# Designing an antibody Fv against a DUF559 protein

The target, a DUF559 domain-containing protein from Bacillota: MKTYYQNHKDKENLAYAREMRRHMTPEESKLWFGFLKRYPIRFVRQKRIAGYIADFYCAKGKLIIEVDGIHHYTPKQREYDEKRSKVLMDWGYAVFRIDNDWIKNNFYEVCKYIDEMVMERTGIDIRKL

The starting Fv, with heavy (HC) and light (LC) chains each numbered sequentially: VH: EVQLVQSGPELKKPGASVKVSCKASGYTFTTSRINWVRQAPGQGLEWMGWISAYSGDTTYADDFKGRFVFSLDTSVSTAYLQISSLKAEDTAVYYCERGLERENWGQGTLVTVSS VL: DIQVTQSPSSLSASVGDRVTITCITSTDVGFEINWYQQKPGKVPKLLISGASTLQPGVPSRFSGSGSGTDFTLTISSLQPEDVATYYCLQKNFFPSTFGQGTKVEIK

Computed backbone of the complex, before any changes:
Amino acid sequence: MKTYYQNHKDKENLAYAREMRRHMTPEESKLWFGFLKRYPIRFVRQKRIAGYIADFYCAKGKLIIEVDGIHHYTPKQREYDEKRSKVLMDWGYAVFRIDNDWIKNNFYEVCKYIDEMVMERTGIDIRKL
Amino acid sequence: EVQLVQSGPELKKPGASVKVSCKASGYTFTTSRINWVRQAPGQGLEWMGWISAYSGDTTYADDFKGRFVFSLDTSVSTAYLQISSLKAEDTAVYYCERGLERENWGQGTLVTVSS
Amino acid sequence: DIQVTQSPSSLSASVGDRVTITCITSTDVGFEINWYQQKPGKVPKLLISGASTLQPGVPSRFSGSGSGTDFTLTISSLQPEDVATYYCLQKNFFPSTFGQGTKVEIK
């Protein structure tokens, strides 16, 4: 159950997330348009889950994919992200965080990892779709 | 229930070969990779690499390139580790383990290489 | 290659003591740390996944915390059955990397 204070904080987080959604980063755009948009098992962008906004989400696998450049974070931002990830994991979501450099420099390996996570989470061999 | 059942212990002479099996059940075999892990007597765990059950792709850690070969038989949901030209330092317990979550481990296979 | 350093290498504590084991990675791995318990002669057992997610059947005295490069496994009240070697594993960077292990004993 959320308190009045937490509900107010959630509204502030939503406003921030809406502003960020106006502009996908190059890496987010590469992952979405290059791979996830046409994925055989549906992914959606910017899904609100437990008061947080997930970059990409696969409902069938309860799988969240987060793209960030974690090397740019302040101590306060890292603390916020740690809290967010813990809440999501406690609710049973698998959270995969991908550094921007991996998408930029290791895109094929990222896509293979996502395939494996989706197949493990869903039990579906995606080659049979 | 997910299970990985490995073949029994092996006693080999230097220069021989061994093939360790890892039979999987309780999940769709082609949806996960199989990882291999070595533990020499009294030592820590060493990650050796993996084989994808859906693509057959392999990856080996540097120390395991060459004499160590991962393979599969998907018709019987089984992964294999083959070690050729066995050396005394290959004496270890070899584990298979499933997937990225790494919750499911085989019971281990002791390979002893002794003259 | 990502290096994973555990500390301490071994420790000895009394029943009921709080025990902490740390794991430091050479680069930021987010939450992609698993903790394993290995009792003598047994297979490794996953205790904690994703830095903090307690696996089913694992006693609640075990907990994990941390993100980025610094991670901790805590046993809030050490029990005799907790004598084991504990390993952290960085699981999402290639190649995967185990820490060297921490042997826990009862005084």

Every structure and every change in binding here is predicted, not measured.

## CDR-H1, CDR-L2 and CDR-L1

HC Arg33 forms a salt bridge with the target's Glu116. How does Arg33Lys affect recognition of the target? Predicted recognition suffers greatly, and the variant cannot be placed reliably. Lysine keeps the charge, so arginine's longer reach or its forked, hydrogen-bonding tip probably matters. The starting design remains the incumbent, the best so far.

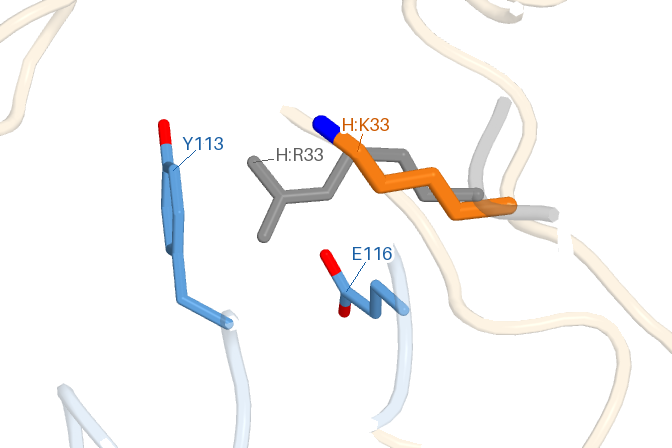
HC Arg33Lys laid onto the earlier pose by target Tyr113 and Glu116, with the old side chain gray, the new one orange and target residues blue. Each close-up shows one of several predicted models, with close polar atoms joined by dashes; the discussion ignores those that don't recur across predictions.

LC Gly50, in CDR-L2, only grazes the target's Met89. Is Gly50Phe a gain-of-affinity mutation? Yes, predicted affinity improves. The new ring rests against Met89, probably covering a nonpolar surface that glycine, with no side chain, leaves open. This variant becomes the incumbent, and Phe50 is carried forward.

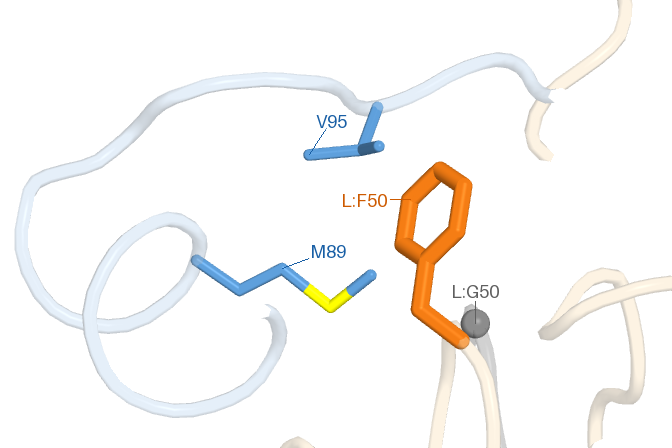
LC Gly50Phe with target Met89 and Val95.

LC Glu32, in CDR-L1, brushes Val95 and Phe96 on a target strand. Does the Glu32Met variant hold onto the target as well as the incumbent? No, it is predicted to hold on far less well, and no trustworthy complex emerges. Methionine might seem suited to these greasy neighbours, but glutamate may have a polar role that its faint contacts do not reveal.

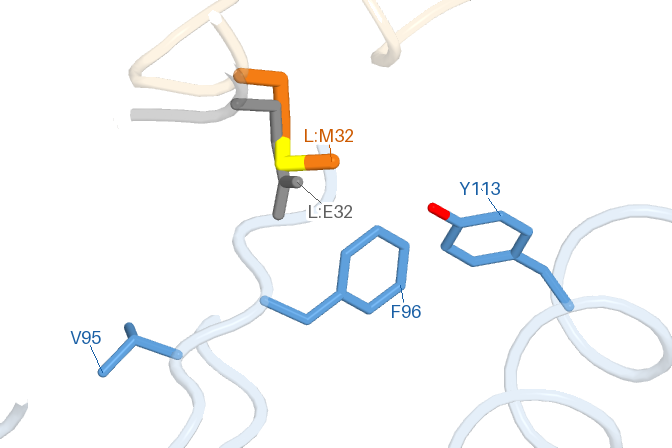
LC Glu32Met laid onto the earlier pose by target Val95, Phe96 and Tyr113.

## The CDR3 loops and the helix bearing Tyr113

HC Leu100 nestles against the target's Tyr113, Glu116 and Met117, while its backbone hydrogen-bonds to Glu120. Does Leu100Ser sacrifice binding strength? Yes, a great deal in the prediction, which leaves the binder's position uncertain. Serine could still offer the backbone bond, so the likely loss is leucine's nonpolar bulk against the helix.

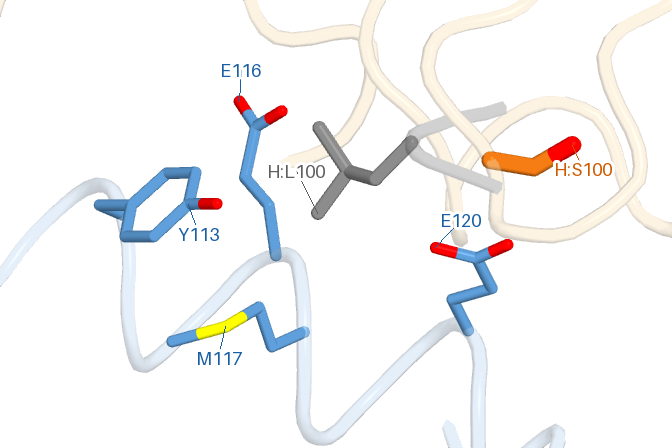
HC Leu100Ser with target Tyr113, Glu116, Met117 and Glu120.

LC Phe93 lies against a hydrophobic patch formed by the target's Phe96, Trp102, Val110 and Tyr113. Is the Phe93Val variant worse at binding than the incumbent? Yes, it is predicted to be worse. Valine keeps no consistent contact with the target. It is nonpolar, but apparently too short to reach the surface the ring covers.

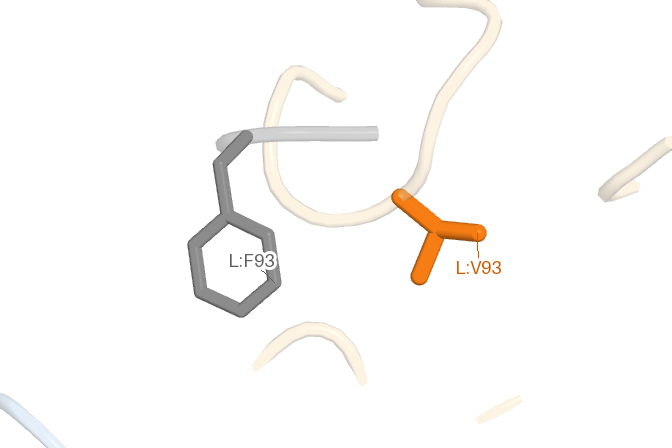
LC Phe93Val, with the old binder laid onto the new pose and no target residue close enough to draw.

In the incumbent, LC Lys91 makes only glancing contact with the target's Tyr113. What does Lys91Leu do to affinity? It sharply reduces predicted affinity, and the model finds no convincing way to dock the variant. So faint a contact does not explain the loss; lysine may help to shape the antibody's own loops.

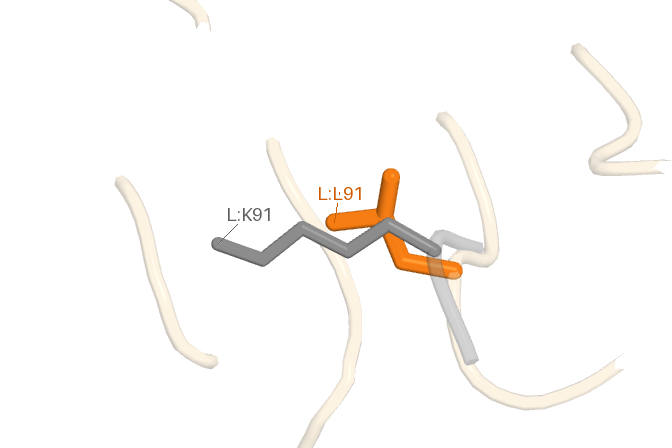
LC Lys91Leu laid onto the earlier pose, with no target residue close enough to draw.

## The heavy-chain loops and the target's C-terminal region

HC Arg33 still pairs with the target's Glu116 in the incumbent. What is the effect of Arg33Val on recognition? Predicted recognition falls steeply, with no dependable binding arrangement. Valine has neither the charge nor the length for a salt bridge. Together with the lysine result, this suggests that the site needs arginine's shape as well as its charge.

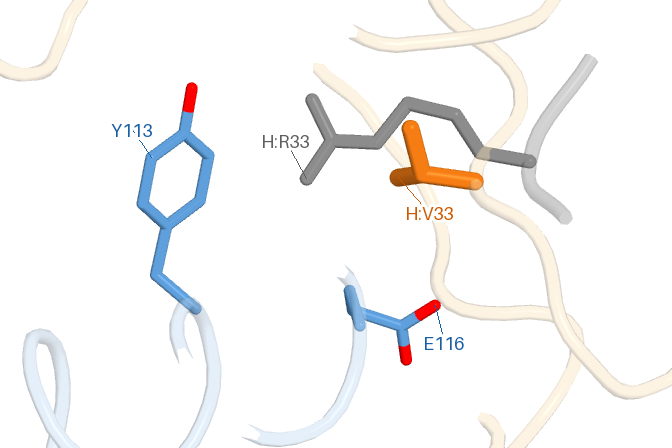
HC Arg33Val with target Tyr113 and Glu116.

HC Tyr54, in CDR-H2, leans on the target's Met119, Asp125, Ile126 and Arg127, and shares a backbone hydrogen bond with Arg127. Does Tyr54Ala bring a gain in affinity? No, computed affinity drops heavily and the docking becomes unreliable. A methyl group presumably cannot replace a broad ring that spans the target's helix and the loop beyond it.

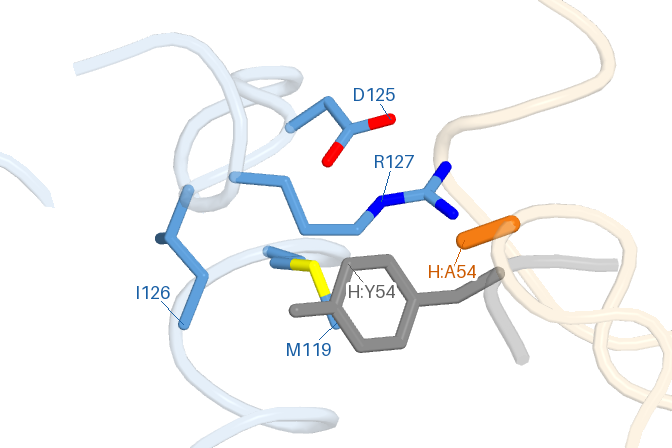
HC Tyr54Ala laid onto the earlier pose by target Met119, Asp125, Ile126 and Arg127.

HC Gly99, in CDR-H3, just reaches the target's Glu120. Does the Gly99Tyr variant keep as good a hold on the target? No, its predicted hold is much weaker, and its placement is doubtful. There may be no room for a large side chain, or the loop may need glycine's flexibility to position the neighbouring Leu100.

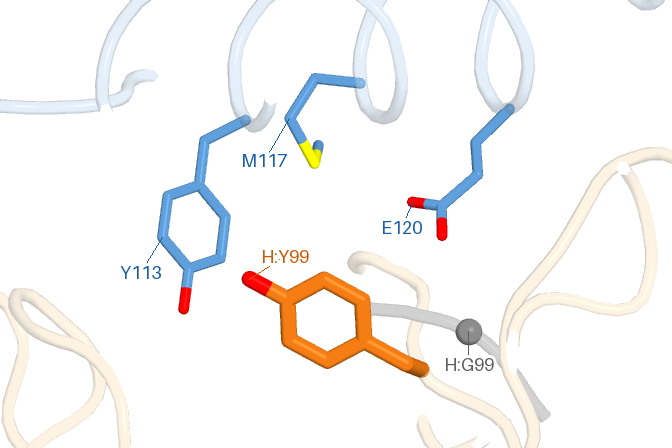
HC Gly99Tyr with target Tyr113, Met117 and Glu120.

HC Ser32, in CDR-H1, also sits at the fringe of the target's Glu120. Does Ser32Lys give up binding strength? Yes, the predicted loss is large, and the model cannot settle on a complex. Opposite charges attract, but a long side chain must also fit, and lysine may crowd the loop that presents HC Arg33.

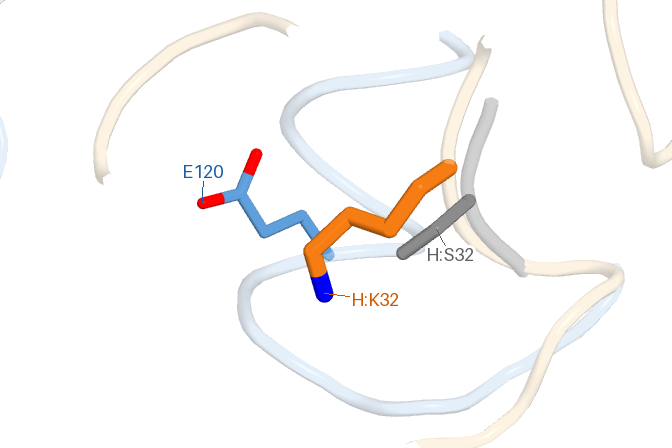
HC Ser32Lys with target Glu120.

HC Thr30 hydrogen-bonds to Asp125 in the target's C-terminal loop. Does the Thr30Lys variant bind worse than the incumbent? Yes, it is expected to bind far worse, and no credible structure of the pair results. Lysine could in principle pair with Asp125, but it may overshoot the short hydrogen bond or be repelled by the target's nearby Arg127.

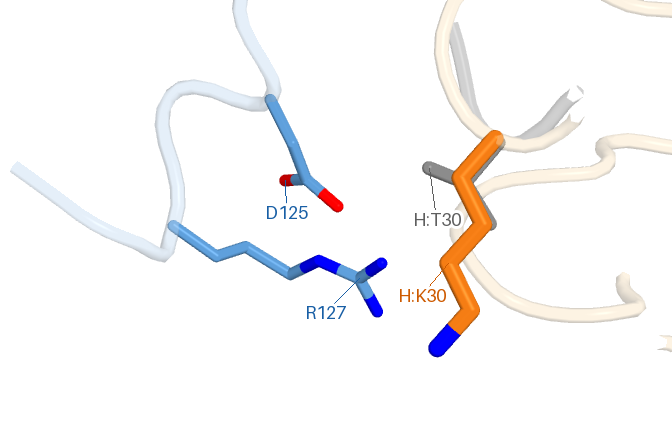
HC Thr30Lys laid onto the earlier pose by target Asp125 and Arg127.

## Along CDR-L3 and CDR-H3

LC Asn92 has no lasting contact with the target. What happens to affinity with Asn92Trp? Predicted affinity falls a long way, and the binding mode is left unresolved. There is no direct contact to lose, so the bulky indole may clash, or asparagine may be needed to maintain the shape of CDR-L3.

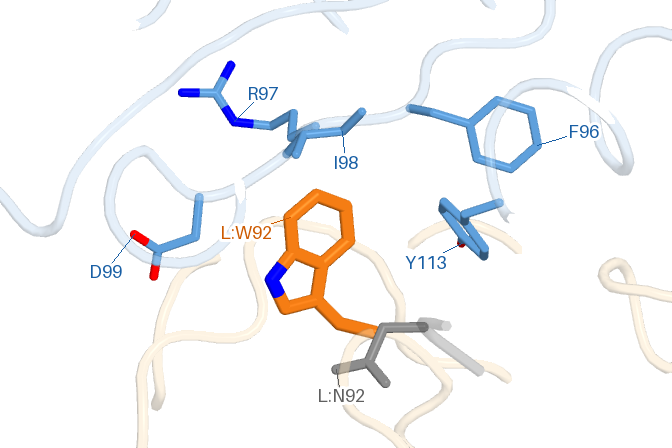
LC Asn92Trp with target Phe96, Arg97, Ile98, Asp99 and Tyr113.

How does a smaller hydrophobic replacement for the same free-standing residue, LC Asn92Ile, affect recognition? Predicted recognition suffers, though less than with tryptophan. Isoleucine does reach the target's Trp102, but LC Phe93 loses its contact with Phe96, HC Tyr54 leaves Asp125, and the salt bridge from HC Asp57 to Lys112 breaks. HC Glu101 gains a backbone hydrogen bond to the target's Glu120, yet their negative charges come close, as do the positive charges of HC Arg102 and target Arg121. The local gain seems to be outweighed by disruption elsewhere.

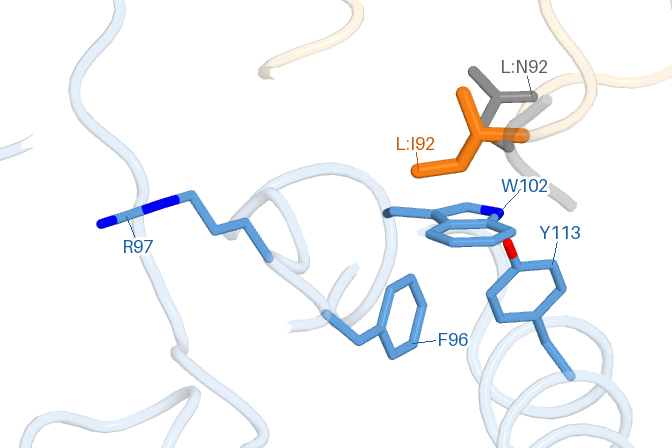
LC Asn92Ile with target Phe96, Arg97, Trp102 and Tyr113.

HC Gly99 remains in marginal contact with the target's Glu120. Is Gly99Arg a mutation that gains affinity? No, modelled affinity is far lower, and the variant has no well-defined position on the target. A complementary charge does not rescue a large side chain here. Since tyrosine also fares badly, space or backbone geometry is the likelier constraint.

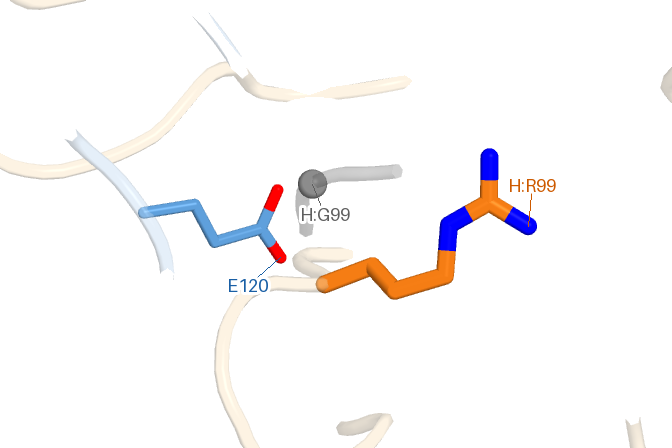
HC Gly99Arg laid onto the earlier pose by target Glu120.

HC Leu100 sits against the target's Tyr113, Glu116 and Met117, with its backbone bonded to Glu120. Does the Leu100Asn variant grip the target as well as the incumbent? No, the predicted grip is far weaker, and the docking cannot be trusted. Asparagine is closer to leucine in size than serine is, but both are polar, which suggests that this spot needs a hydrophobic side chain.

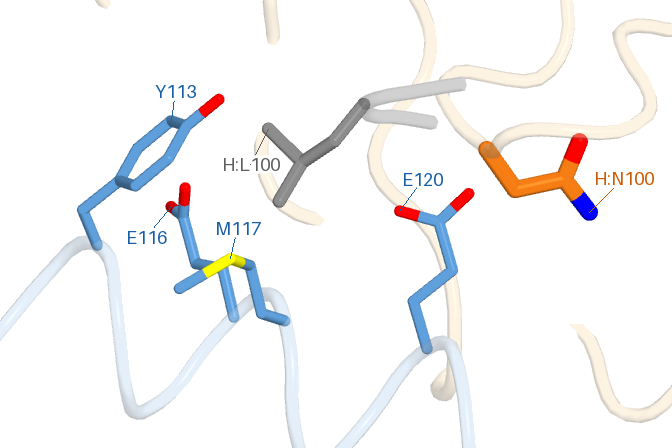
HC Leu100Asn laid onto the earlier pose by target Tyr113, Glu116, Met117 and Glu120.

LC Pro95, in CDR-L3, makes no sustained contact with the target. Does Pro95Ser cost binding strength? No, predicted strength improves greatly. Serine makes no sustained contact either, but the binder shifts on the target. HC Thr30 trades its hydrogen bond to Asp125 for side-chain and backbone bonds with Arg127, and HC Ser52 gains one to Glu116. Meanwhile HC Thr31 moves off Gly123 and HC Tyr54 off Asp125. The effect appears indirect: removing proline's rigid ring may let CDR-L3 relax and the Fv seat differently. This variant becomes the incumbent.

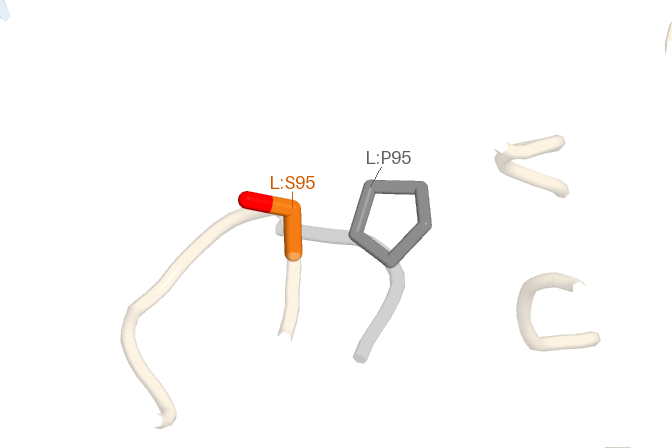
LC Pro95Ser, with no target residue close enough to draw.

## The resulting interface

The best design overall carries LC Gly50Phe and LC Pro95Ser. It is predicted to bind far better than the starting Fv, and its interface is modelled with confidence.

Its sequence: VH: EVQLVQSGPELKKPGASVKVSCKASGYTFTTSRINWVRQAPGQGLEWMGWISAYSGDTTYADDFKGRFVFSLDTSVSTAYLQISSLKAEDTAVYYCERGLERENWGQGTLVTVSS VL: DIQVTQSPSSLSASVGDRVTITCITSTDVGFEINWYQQKPGKVPKLLISFASTLQPGVPSRFSGSGSGTDFTLTISSLQPEDVATYYCLQKNFFSSTFGQGTKVEIK

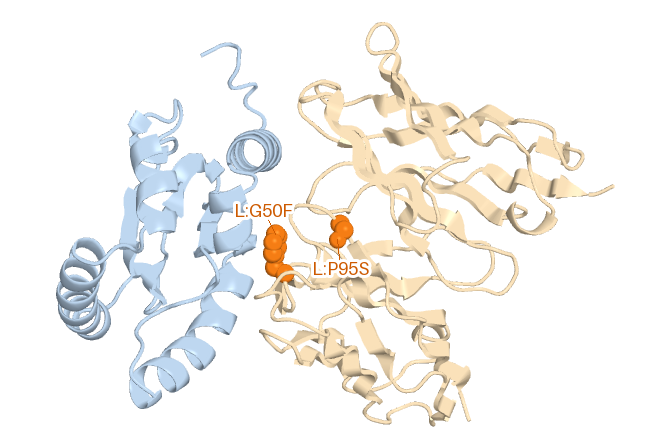
The whole final complex, with the target pale blue, the binder pale orange and the side chains that differ from the start as orange spheres.

On the heavy chain, the predictions favor arginine at position 33 to pair with the target's Glu116, and hydrophobic leucine at 100 against Phe96, Tyr113 and Met117. They favor a broad ring at 54, where tyrosine now stretches from the target's Lys112 to Arg127 and hydrogen-bonds to Asp115. A short hydrogen-bonding side chain suits position 30. HC Asp57 and Glu101 add salt bridges to the target's Lys112 and Arg121, though neither is tested by mutation.

On the light chain, the predictions favor aromatic rings over the target's nonpolar patches. LC Phe50 covers Met89 and the strand from Ala94 to Phe96, while LC Phe93 meets Trp102, Val110 and Tyr113. Serine is preferred to proline at LC 95, apparently for its effect on the overall fit. LC Glu32 is worth keeping, and in the final model it hydrogen-bonds to the backbone of the target's Arg97.

The predictions argue against shrinking the main contact residues or making HC 100 polar. They also disfavor long or bulky side chains at HC 30, 32 and 99, even positive ones beside a target acid, and hydrophobic replacements for LC Glu32, Lys91 and Asn92, however little those residues seem to touch.